The target was a PH domain-containing protein from Enterobacteriaceae.

Target sequence: MTAINIPELYGRDFLVNFDTVKYIQVSDNEDCGDLIITFTDESRLVISVGLDRDEALGWLESIYRVLAPAAFTSKNKLWR

Starting antibody Fv, numbered sequentially along each chain: VH: EVQLVESGGGLIQPGGSLRLSCAASGLTIRFQEFSWVRQAPGKGLEWVSVLYLLGVTNYAGSVKGRFTISRDNSKNTLYLQMNSLRAEDTAVYYCARAPYWGAMDVWGQGTTVTVSS VL: DIQMTQSPSSLSASVGDRVTITCRASQSVGIRLNWYQQKPGKAPKLLIYAAKKLQSGVPSRFSGSGSGTDFTLTISSLQPEDFATYYCQQSSFFSPFTFGPGTKVDIK

Co-folded model of the target and the binder:
Amino acid sequence: MTAINIPELYGRDFLVNFDTVKYIQVSDNEDCGDLIITFTDESRLVISVGLDRDEALGWLESIYRVLAPAAFTSKNKLWR
Amino acid sequence: EVQLVESGGGLIQPGGSLRLSCAASGLTIRFQEFSWVRQAPGKGLEWVSVLYLLGVTNYAGSVKGRFTISRDNSKNTLYLQMNSLRAEDTAVYYCARAPYWGAMDVWGQGTTVTVSS
Amino acid sequence: DIQMTQSPSSLSASVGDRVTITCRASQSVGIRLNWYQQKPGKAPKLLIYAAKKLQSGVPSRFSGSGSGTDFTLTISSLQPEDFATYYCQQSSFFSPFTFGPGTKVDIK
């Protein structure tokens, strides 16, 4: 289980199990700082992590930094 | 309103250690990405270290293994622990926040570290 | 590591001139390129982020362009307060950040 604690801007923390995450999006609205997490069962969780889309993108990138070495190293040894 | 204030600089001999502090006000450091950037006398800017959201860190090759970036959320303060200091570490050290794109939009005024015999 | 170069290393220009500074990365940084202004004795100030986005409070005479490896900062009409050193900085996802060596702009 790959679990990441994602703090909501307004005080709630979400411990998210990334084994069940299908994909994550940021809002199309530049003034919206939400992460939109779609799970493999098609349910969704919206976490407000910033004040605008640029801040939400920063969070998305940080999540990727946590996940990427483990996921890409084991999965993408072909690109060596 | 948003302010970063560095402290802890001084004169130190080669091989010594210093810890720099960066006190933040008007923002909460738990929700921010931070970097340390240094500038040697008469020289350009050199990035030193970053503390990303979620606690991942990275370092310039010249300081990796000697410097450690950290934070204390209860004190709203960022730190740079500098060990095994060398003359070439002599610089003004700035802390800066980067809310997006690694773009450093708020800087402190810097603290001076001088490493000499 | 990604090496950054800037051109020119220095220039002199008159008030009202259009000034162009270029920045080149040794490998693609996408749009992850930021521009800073620094005056003597002061901390740097962010001007442009994500290649072309103007930071809040920065005059509209500043603009950025480019993607990949080649980037440009333009000052459309140079003002007396614009004499400074200008730095580009890349923030590629997996690489250490790096600054360019700087471009000094002097007013004639």
């Amino acid at each position: 289980m790959t679990a990441i604690n994602i703090p909501e801007l307004y005080g709630r923390d979400f411990l998210v199990n990334f084994d069940t995450v299908k994909y994550i999006q940021v809002s199309d609205n530049e003034d919206c700082g939400d992460l939109i997490i779609t799970f493999t069962d098609e349910s969704r969780l919206v976490i407000s992590v910033g004040l605008d889309r640029d801040e939400a993108l920063g969070w998305l990138e940080s999540i990727y930094r946590v996940l990427a070495p483990a996921a890409f190293t084991s999965k993408n040894k072909l690109w060596r | 309103e948003v302010q970063l204030v560095e402290s802890g600089g001084g004169l130190i001999q080669p091989g010594g250690s210093l810890r720099l502090s960066c006190a933040a006000s008007g923002l909460t450091i738990r929700f921010q990405e931070f970097s340390w950037v240094r500038q040697a006398p008469g020289k350009g800017l050199e990035w030193v270290s970053v503390l990303y959201l979620l606690g991942v860190t990275n370092y310039a090759g010249s300081v990796k293994g000697r410097f450690t970036i950290s934070r204390d959320n209860s004190k709203n303060t960022l730190y740079l622990q500098m060990n095994s200091l060398r003359a070439e570490d002599t610089a003004v050290y700035y802390c800066a926040r980067a809310p997006y794109w690694g773009a450093m939009d708020v800087w402190g005024q810097g603290t001076t570290v001088t490493v000499s015999s | 590591d990604i090496q950054m170069t800037q051109s020119p290393s220095s220039l002199s220009a008159s008030v009202g001139d259009r000034v162009t500074i270029t920045c080149r990365a040794s490998q693609s940084v996408g749009i992850r390129l930021n521009w800073y202004q620094q005056k003597p004795g002061k901390a740097p100030k962010l001007l442009i982020y994500a290649a072309k986005k103007l930071q809040s409070g920065v005059p509209s005479r500043f603009s950025g362009s480019g993607s990949g490896t080649d980037f440009t900062l333009t000052i459309s009409s140079l003002q007396p307060e614009d004499f400074a050193t200008y730095y580009c900085q890349q923030s590629s996802f997996f690489s250490p950040f790096t600054f360019g060596p700087g471009t000094k702009v002097d007013i004639k």

The structures and binding effects here are model predictions, so experiments might tell a different story.

Following the mutation L:R32P, the first design was predicted to bind far less tightly than the starting antibody. (H: and L: mark the antibody's heavy and light chains, and unprefixed residues belong to the target.) In CDR-L1, L:Arg32 had formed a salt bridge with Glu61, despite lying near the positively charged Arg65. Proline removes the charge and constrains the backbone, and either could explain why the model no longer placed the antibody reliably.

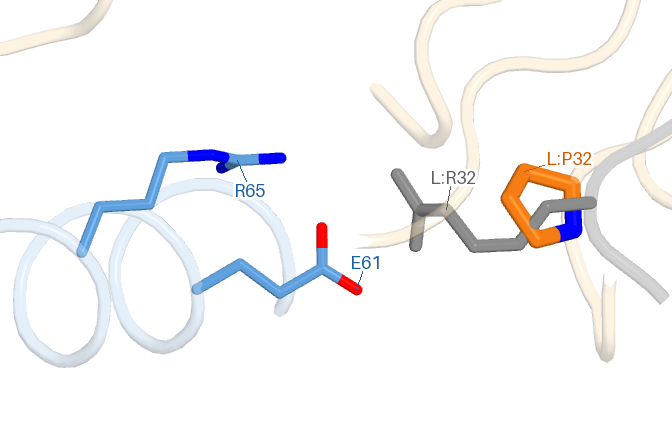
L:R32P near Glu61 and Arg65, overlaid on the earlier pose, with the old side chain gray, the new one orange and target residues blue, as in all close-ups. Dashes in these pictures mark polar contacts in a single prediction; the text counts only contacts that most of the models share.

What was modeled next was H:Q32D, H:Y52F, H:A98P and L:S95Y together, and the set appeared to impair binding. Only H:Tyr52, which rested against Arg65 from CDR-H2, had made a steady contact. The other mutations might have disturbed the shape of the loops, but the new pose was too uncertain to tell. The starting antibody remained the best design so far.

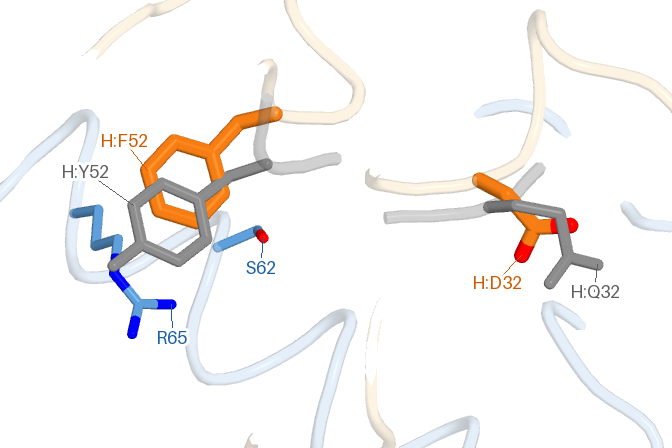
H:Y52F and H:Q32D overlaid on the earlier pose, with Ser62 and Arg65.

Per the model, H:V56I probably left affinity about where it was. The valine in CDR-H2 had only grazed Val66, and the slightly longer isoleucine settled against it. That extra hydrophobic contact brought no clear benefit, and the mutation was not kept.

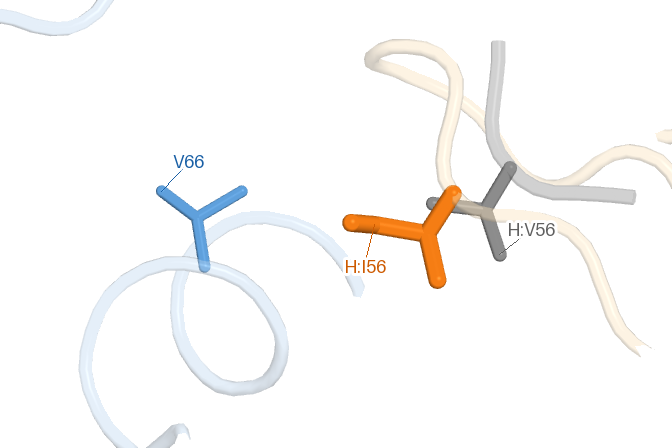
H:V56I beside Val66.

Another design combined H:R30I, H:F31Y, H:L54I and H:Y100L, and its predicted hold on the target was far looser. In CDR-H1, H:Arg30 had paired with Asp13 and, like H:Phe31, leaned on Pro7. H:Leu54 had occupied a largely hydrophobic patch formed by Ile4, Trp59, Ser62, Ile63 and Val66, while H:Tyr100 in CDR-H3 lay against Asp54 and Glu55. With a charge removed and several contact surfaces reshaped at once, no dependable pose emerged and no single cause stood out.

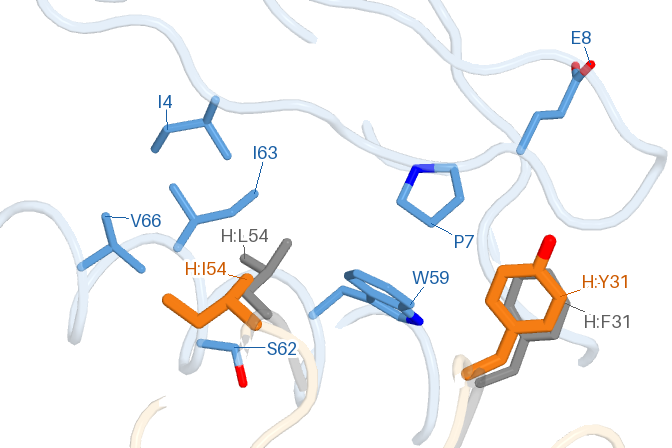
H:L54I and H:F31Y overlaid on the earlier pose, among target residues including Ile4, Pro7, Trp59 and Val66.

When the antibody carried H:R30N, H:Y52I, L:Y49F and L:F93L, its computed affinity fell steeply. Neutral asparagine could not reproduce the salt bridge to Asp13, and H:Tyr52 lost the ring that had met Arg65. L:Phe93 in CDR-L3 had contacted Glu61, Tyr64 and Arg65, whereas the framework residue L:Tyr49 had merely brushed Asp54. The model could not settle on a binding mode, leaving their separate effects unknown.

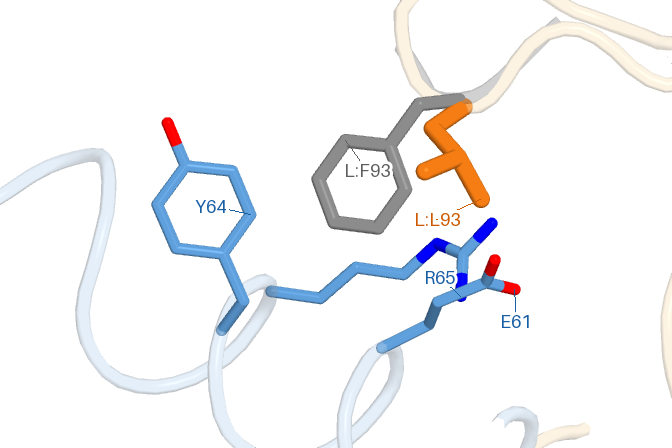
L:F93L overlaid on the earlier pose, with Glu61, Tyr64 and Arg65.

The H:P99K substitution enhanced predicted affinity, and this became the best design so far. The proline in CDR-H3 had lightly touched Asp54 and Glu55, yet the lysine made no steady contact at all. Instead the pose shifted, bringing L:Phe94 against Ala71 and Phe72. A more flexible loop or a positive charge near an acidic surface may have helped, though the local contacts did not explain the gain.

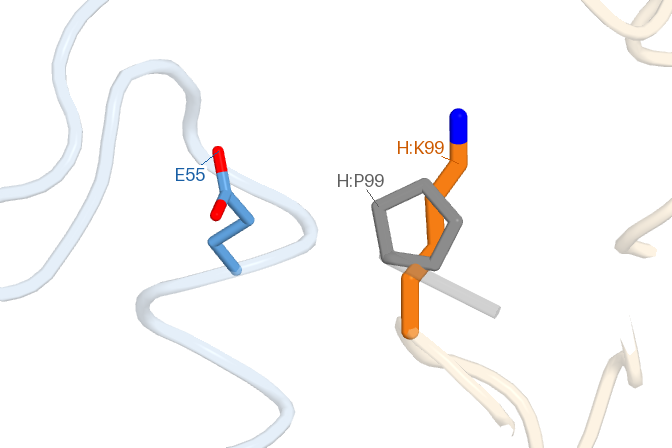
H:P99K near Glu55.

Following H:L53H, H:L54F, H:V56N and H:W101M, added on top of H:P99K, the antibody was predicted to bind far more tightly. H:His53 kept the leucine's contacts with Trp59 and Ser62, reached Gly58 and hydrogen-bonded to Ser62. H:Phe54 put a larger, aromatic side chain into the same hydrophobic patch, while H:Asn56 eased away from Arg65 and Val66. H:Met101 traded the tryptophan's hydrogen bond to Asp54 for a backbone hydrogen bond with Glu61.

The pose moved again. H:Phe31 gained contact with Leu9 and a backbone hydrogen bond with Trp59, and H:Arg97 paired with Glu55, although the salt bridge from L:Lys53 to Asp54 was lost. A closer fit of CDR-H2 is a plausible reason for the gain, but no mutation was tested alone. All four were carried forward.

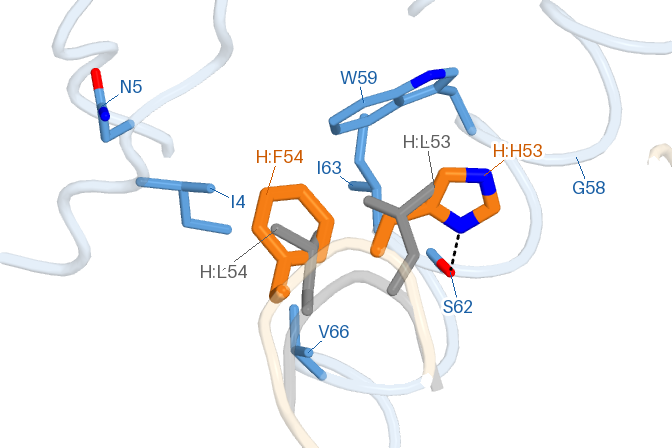
H:L54F and H:L53H among target residues including Ile4, Gly58, Trp59, Ser62 and Val66.

Next came H:N56H, H:Y100H, L:K53Q and L:F94I, which appeared in the model to impair binding severely. L:Ile94 lost the contacts that phenylalanine had made with Arg65, Ala68 and Phe72. The smaller H:His100 kept Asp54 and Leu57 but no longer reached Glu61, and L:Tyr49 lost its hydrogen bond to Asp54. H:His56 remained peripheral. These losses seemingly outweighed moving a positive charge away from Arg53 and gaining a salt bridge between H:Lys99 and Asp54.

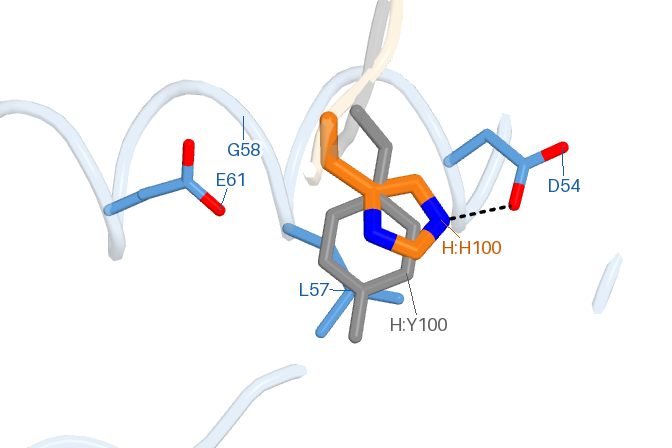
H:Y100H with Asp54, Leu57, Gly58 and Glu61.

Per the model, H:Y52D, H:F54T, L:F93Q and L:F94Y probably lowered affinity a great deal. The small H:Thr54 touched only Ser62 and Val66, giving up Ile4, Trp59 and Ile63. As the pose shifted, L:Gln93 left Glu61, Tyr64 and Arg65 for Trp79, and L:Tyr94 retained only Phe72. Both H:Asp52 and H:Glu33 formed salt bridges with Arg65, but these new charge pairs apparently could not make up for the lost hydrophobic surface.

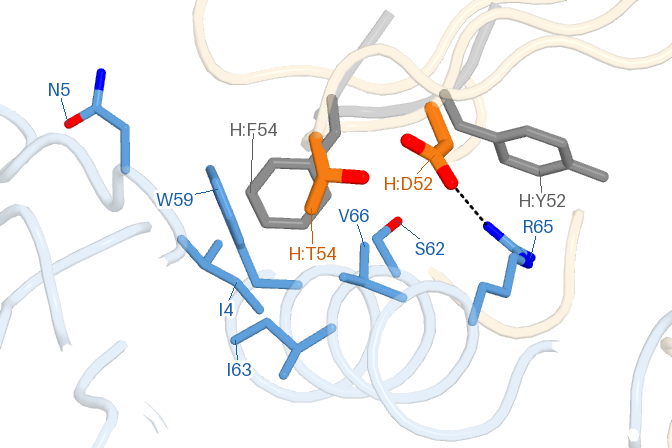
H:F54T and H:Y52D among target residues including Ile4, Trp59, Ser62, Arg65 and Val66.

The next change was H:R30D, H:F54W, H:Y100G and L:Y49L, and the computed hold on the target was much looser. Aspartate at H:30 would put a negative charge beside Asp13, glycine removed the H:Tyr100 side chain, and leucine could not supply the hydrogen bond from L:Tyr49 to Asp54. Tryptophan may also have been too bulky at H:54, though without a trustworthy pose that remained a guess.

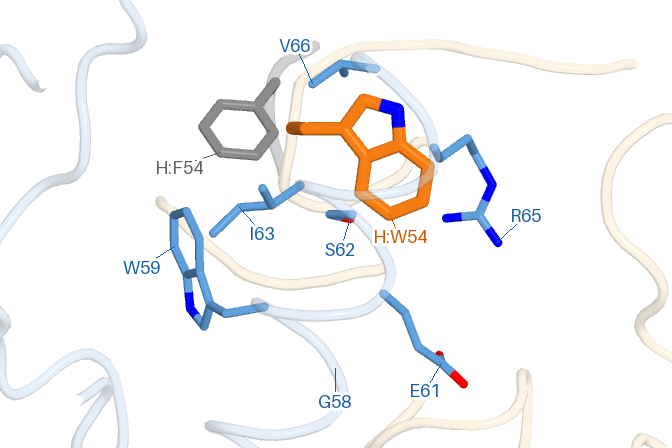
H:F54W overlaid on the earlier pose, with target residues including Trp59, Ser62, Ile63 and Val66.

With H:F31Y, H:Y52Q, L:F93Y and L:F94E in place, predicted affinity fell. H:Tyr31 preserved most of the phenylalanine's contacts, losing Glu8, and H:Gln52 still met Arg65. CDR-L3 changed more: L:Tyr93 gained Phe72 but lost Tyr64 and the backbone hydrogen bond with Arg65. L:Glu94 left Arg65 and Ala68 and hydrogen-bonded to the backbone of Ser74. That loop's weaker engagement with the helix may account for the decline.

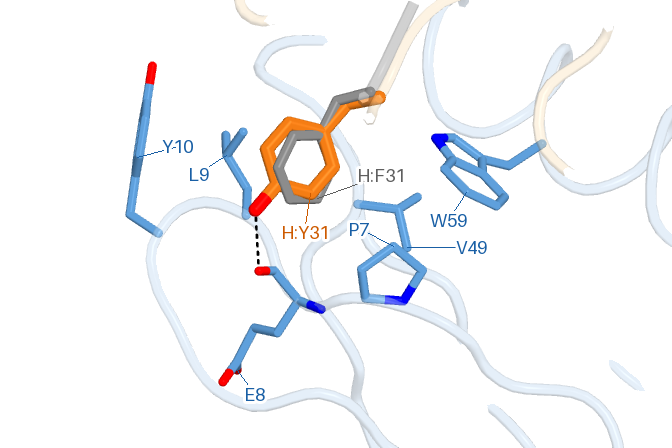
H:F31Y among target residues including Pro7, Glu8, Leu9 and Trp59.

The L:R32N substitution sharply reduced predicted affinity, and the model could no longer position the antibody with confidence. Asparagine is polar and lacks proline's rigid ring, but it is short and neutral. Since both replacements had fared so poorly on their own, the likeliest shared cause was the loss of arginine's long, charged reach to Glu61.

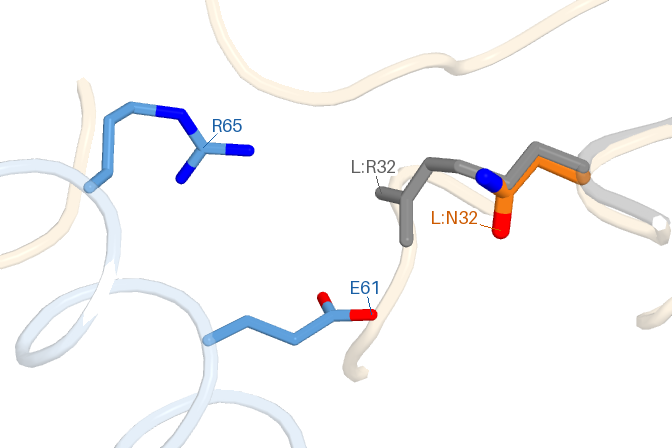
L:R32N overlaid on the earlier pose, with Glu61 and Arg65.

Following H:Q32R, H:Y52A, H:F54N and H:Y100V, binding was expected to be far weaker. This design removed the rings facing Arg65, the hydrophobic patch and the surface around Leu57, while adding a long charged residue where H:Gln32 had just skimmed Glu55. The resulting pose was unreliable, but a small polar asparagine would be a poor match for the Trp59 patch.

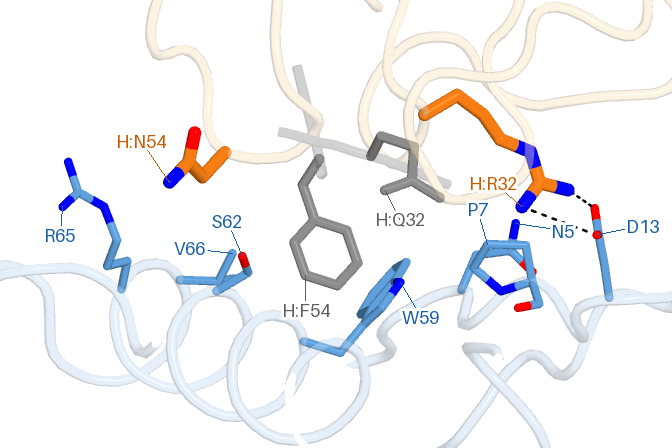
H:F54N and H:Q32R among target residues including Pro7, Asp13, Trp59 and Val66.

Modeled together, H:Y52E, H:H53A, H:K99T and H:Y100T appeared to impair binding greatly. In the best design so far, H:Lys99 had come to lie against Asp52, Asp54 and Glu55, forming a salt bridge with Asp52. Threonine could not make that pair, nor could alanine replace the H:His53 hydrogen bond to Ser62. The rings at H:52 and H:100 went too, and no convincing pose remained.

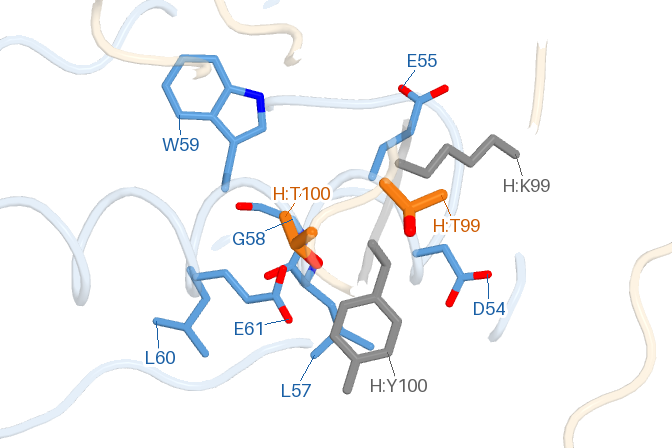
H:Y100T and H:K99T overlaid on the earlier pose, with target residues including Asp54, Glu55, Leu57 and Glu61.

Per the model, H:Q32N, H:Y52F, L:S92D and L:F93L probably boosted affinity, and all were kept in a new best design so far. H:Phe52 lay against Arg65 as tyrosine had, suggesting the hydroxyl was dispensable. L:Leu93 packed less against Arg65 but retained their backbone hydrogen bond, along with Glu61 and Tyr64. Neither H:Asn32 nor L:Asp92 made a steady contact, and H:Tyr100 lost touch with Glu61, so the contacts did not explain the gain. Both H:Y52F and L:F93L had appeared in weaker designs earlier, a reminder that a group's result says little about each member.

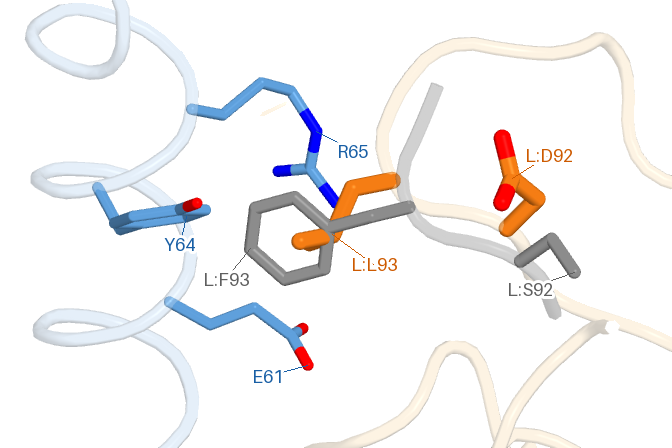
L:F93L and L:S92D with Glu61, Tyr64 and Arg65.

For H:E33R, H:F52Y, L:R32G and L:Y49N, the predicted hold on the target was far looser. Replacing H:Glu33 removed a like charge near Glu61, but glycine at L:32 eliminated the salt bridge to that same residue. L:Tyr49 also lost the ring that had lain against Asp54, while H:F52Y simply restored the original residue. The pose was uncertain, and the earlier single mutations made the loss of L:Arg32 the leading suspect.

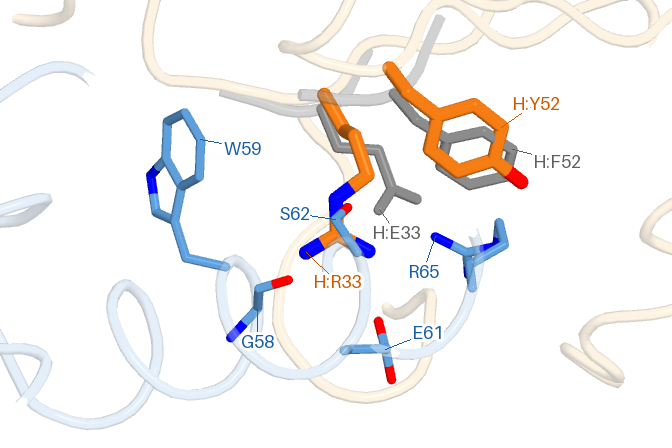
H:E33R and H:F52Y overlaid on the earlier pose, with target residues including Glu61, Ser62 and Arg65.

When the antibody carried H:F54S, H:Y100F, H:G102Q and L:F94L, its computed affinity dropped steeply and its placement became doubtful. Serine could cover little of the patch under H:Phe54, which by now included Ile6. Glutamine added bulk where H:Gly102 had passed close to Glu61. The other mutations removed the hydroxyl of H:Tyr100 and the L:Phe94 ring beside Arg65 and Ala68, and any of these could have contributed.

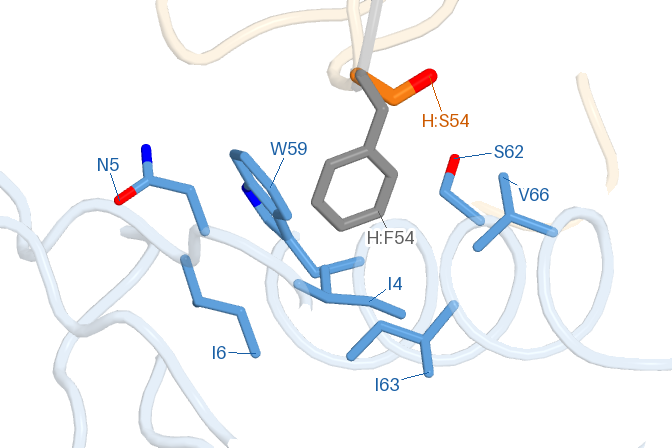
H:F54S overlaid on the earlier pose, with target residues including Ile4, Ile6, Trp59, Ile63 and Val66.

The H:R30N, H:F52A, H:H53I and H:Y100M substitutions greatly reduced predicted affinity. They removed the charge paired with Asp13, the ring against Arg65, the side chain hydrogen-bonded to Ser62 and the ring over Asp54, Leu57 and Gly58. Isoleucine and methionine still offered hydrophobic bulk, but the model found no well-defined complex.

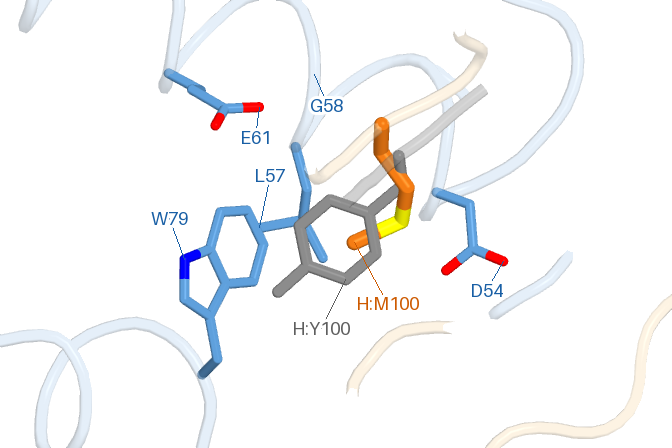
H:Y100M with target residues including Asp54, Leu57, Gly58 and Glu61.

The best design overall carried H:Q32N, H:Y52F, H:L53H, H:L54F, H:V56N, H:P99K, H:W101M, L:S92D and L:F93L. It was predicted to bind far more tightly than the starting antibody, with a confidently modeled interface.

Final sequence: VH: EVQLVESGGGLIQPGGSLRLSCAASGLTIRFNEFSWVRQAPGKGLEWVSVLFHFGNTNYAGSVKGRFTISRDNSKNTLYLQMNSLRAEDTAVYYCARAKYMGAMDVWGQGTTVTVSS VL: DIQMTQSPSSLSASVGDRVTITCRASQSVGIRLNWYQQKPGKAPKLLIYAAKKLQSGVPSRFSGSGSGTDFTLTISSLQPEDFATYYCQQSDLFSPFTFGPGTKVDIK

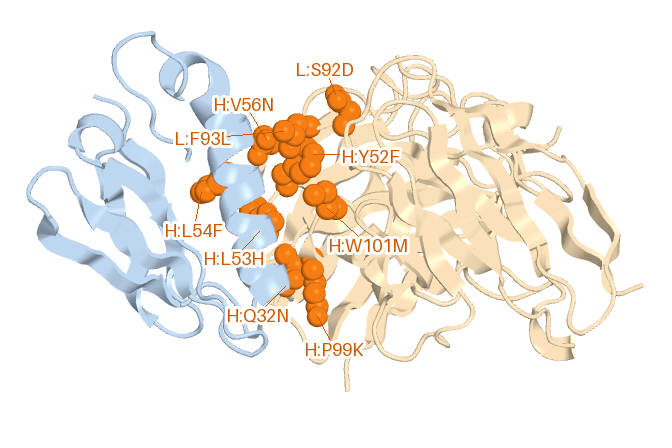
The final complex, with the target pale blue, the antibody pale orange and the side chains that differ from the start shown as orange spheres.

For this target, the predictions favored a hydrophobic center flanked by charge pairs. Phenylalanine at H:54 covered the patch around Ile4, Trp59, Ile63 and Val66, with histidine at H:53 hydrogen-bonding to Ser62 and phenylalanine at H:31 against Pro7, Leu9 and Trp59. Further along the helix, the favored designs had an aromatic ring at H:52 against Arg65, leucine or phenylalanine at L:93 against Tyr64, and phenylalanine at L:94. Tyrosines at H:100 and L:49 met Asp54.

The acidic residues were best matched by long, positive side chains: L:Arg32 for Glu61, H:Arg30 for Asp13, H:Arg97 for Glu55 and H:Lys99 for Asp52. Single mutations supported keeping L:Arg32 and replacing H:Pro99 with lysine, while most other preferences rested on grouped changes and are less certain. The predictions argued against removing L:Arg32, putting small polar residues at H:54, or giving up aromatic contacts, such as that of H:Tyr100, even in designs that gained new salt bridges.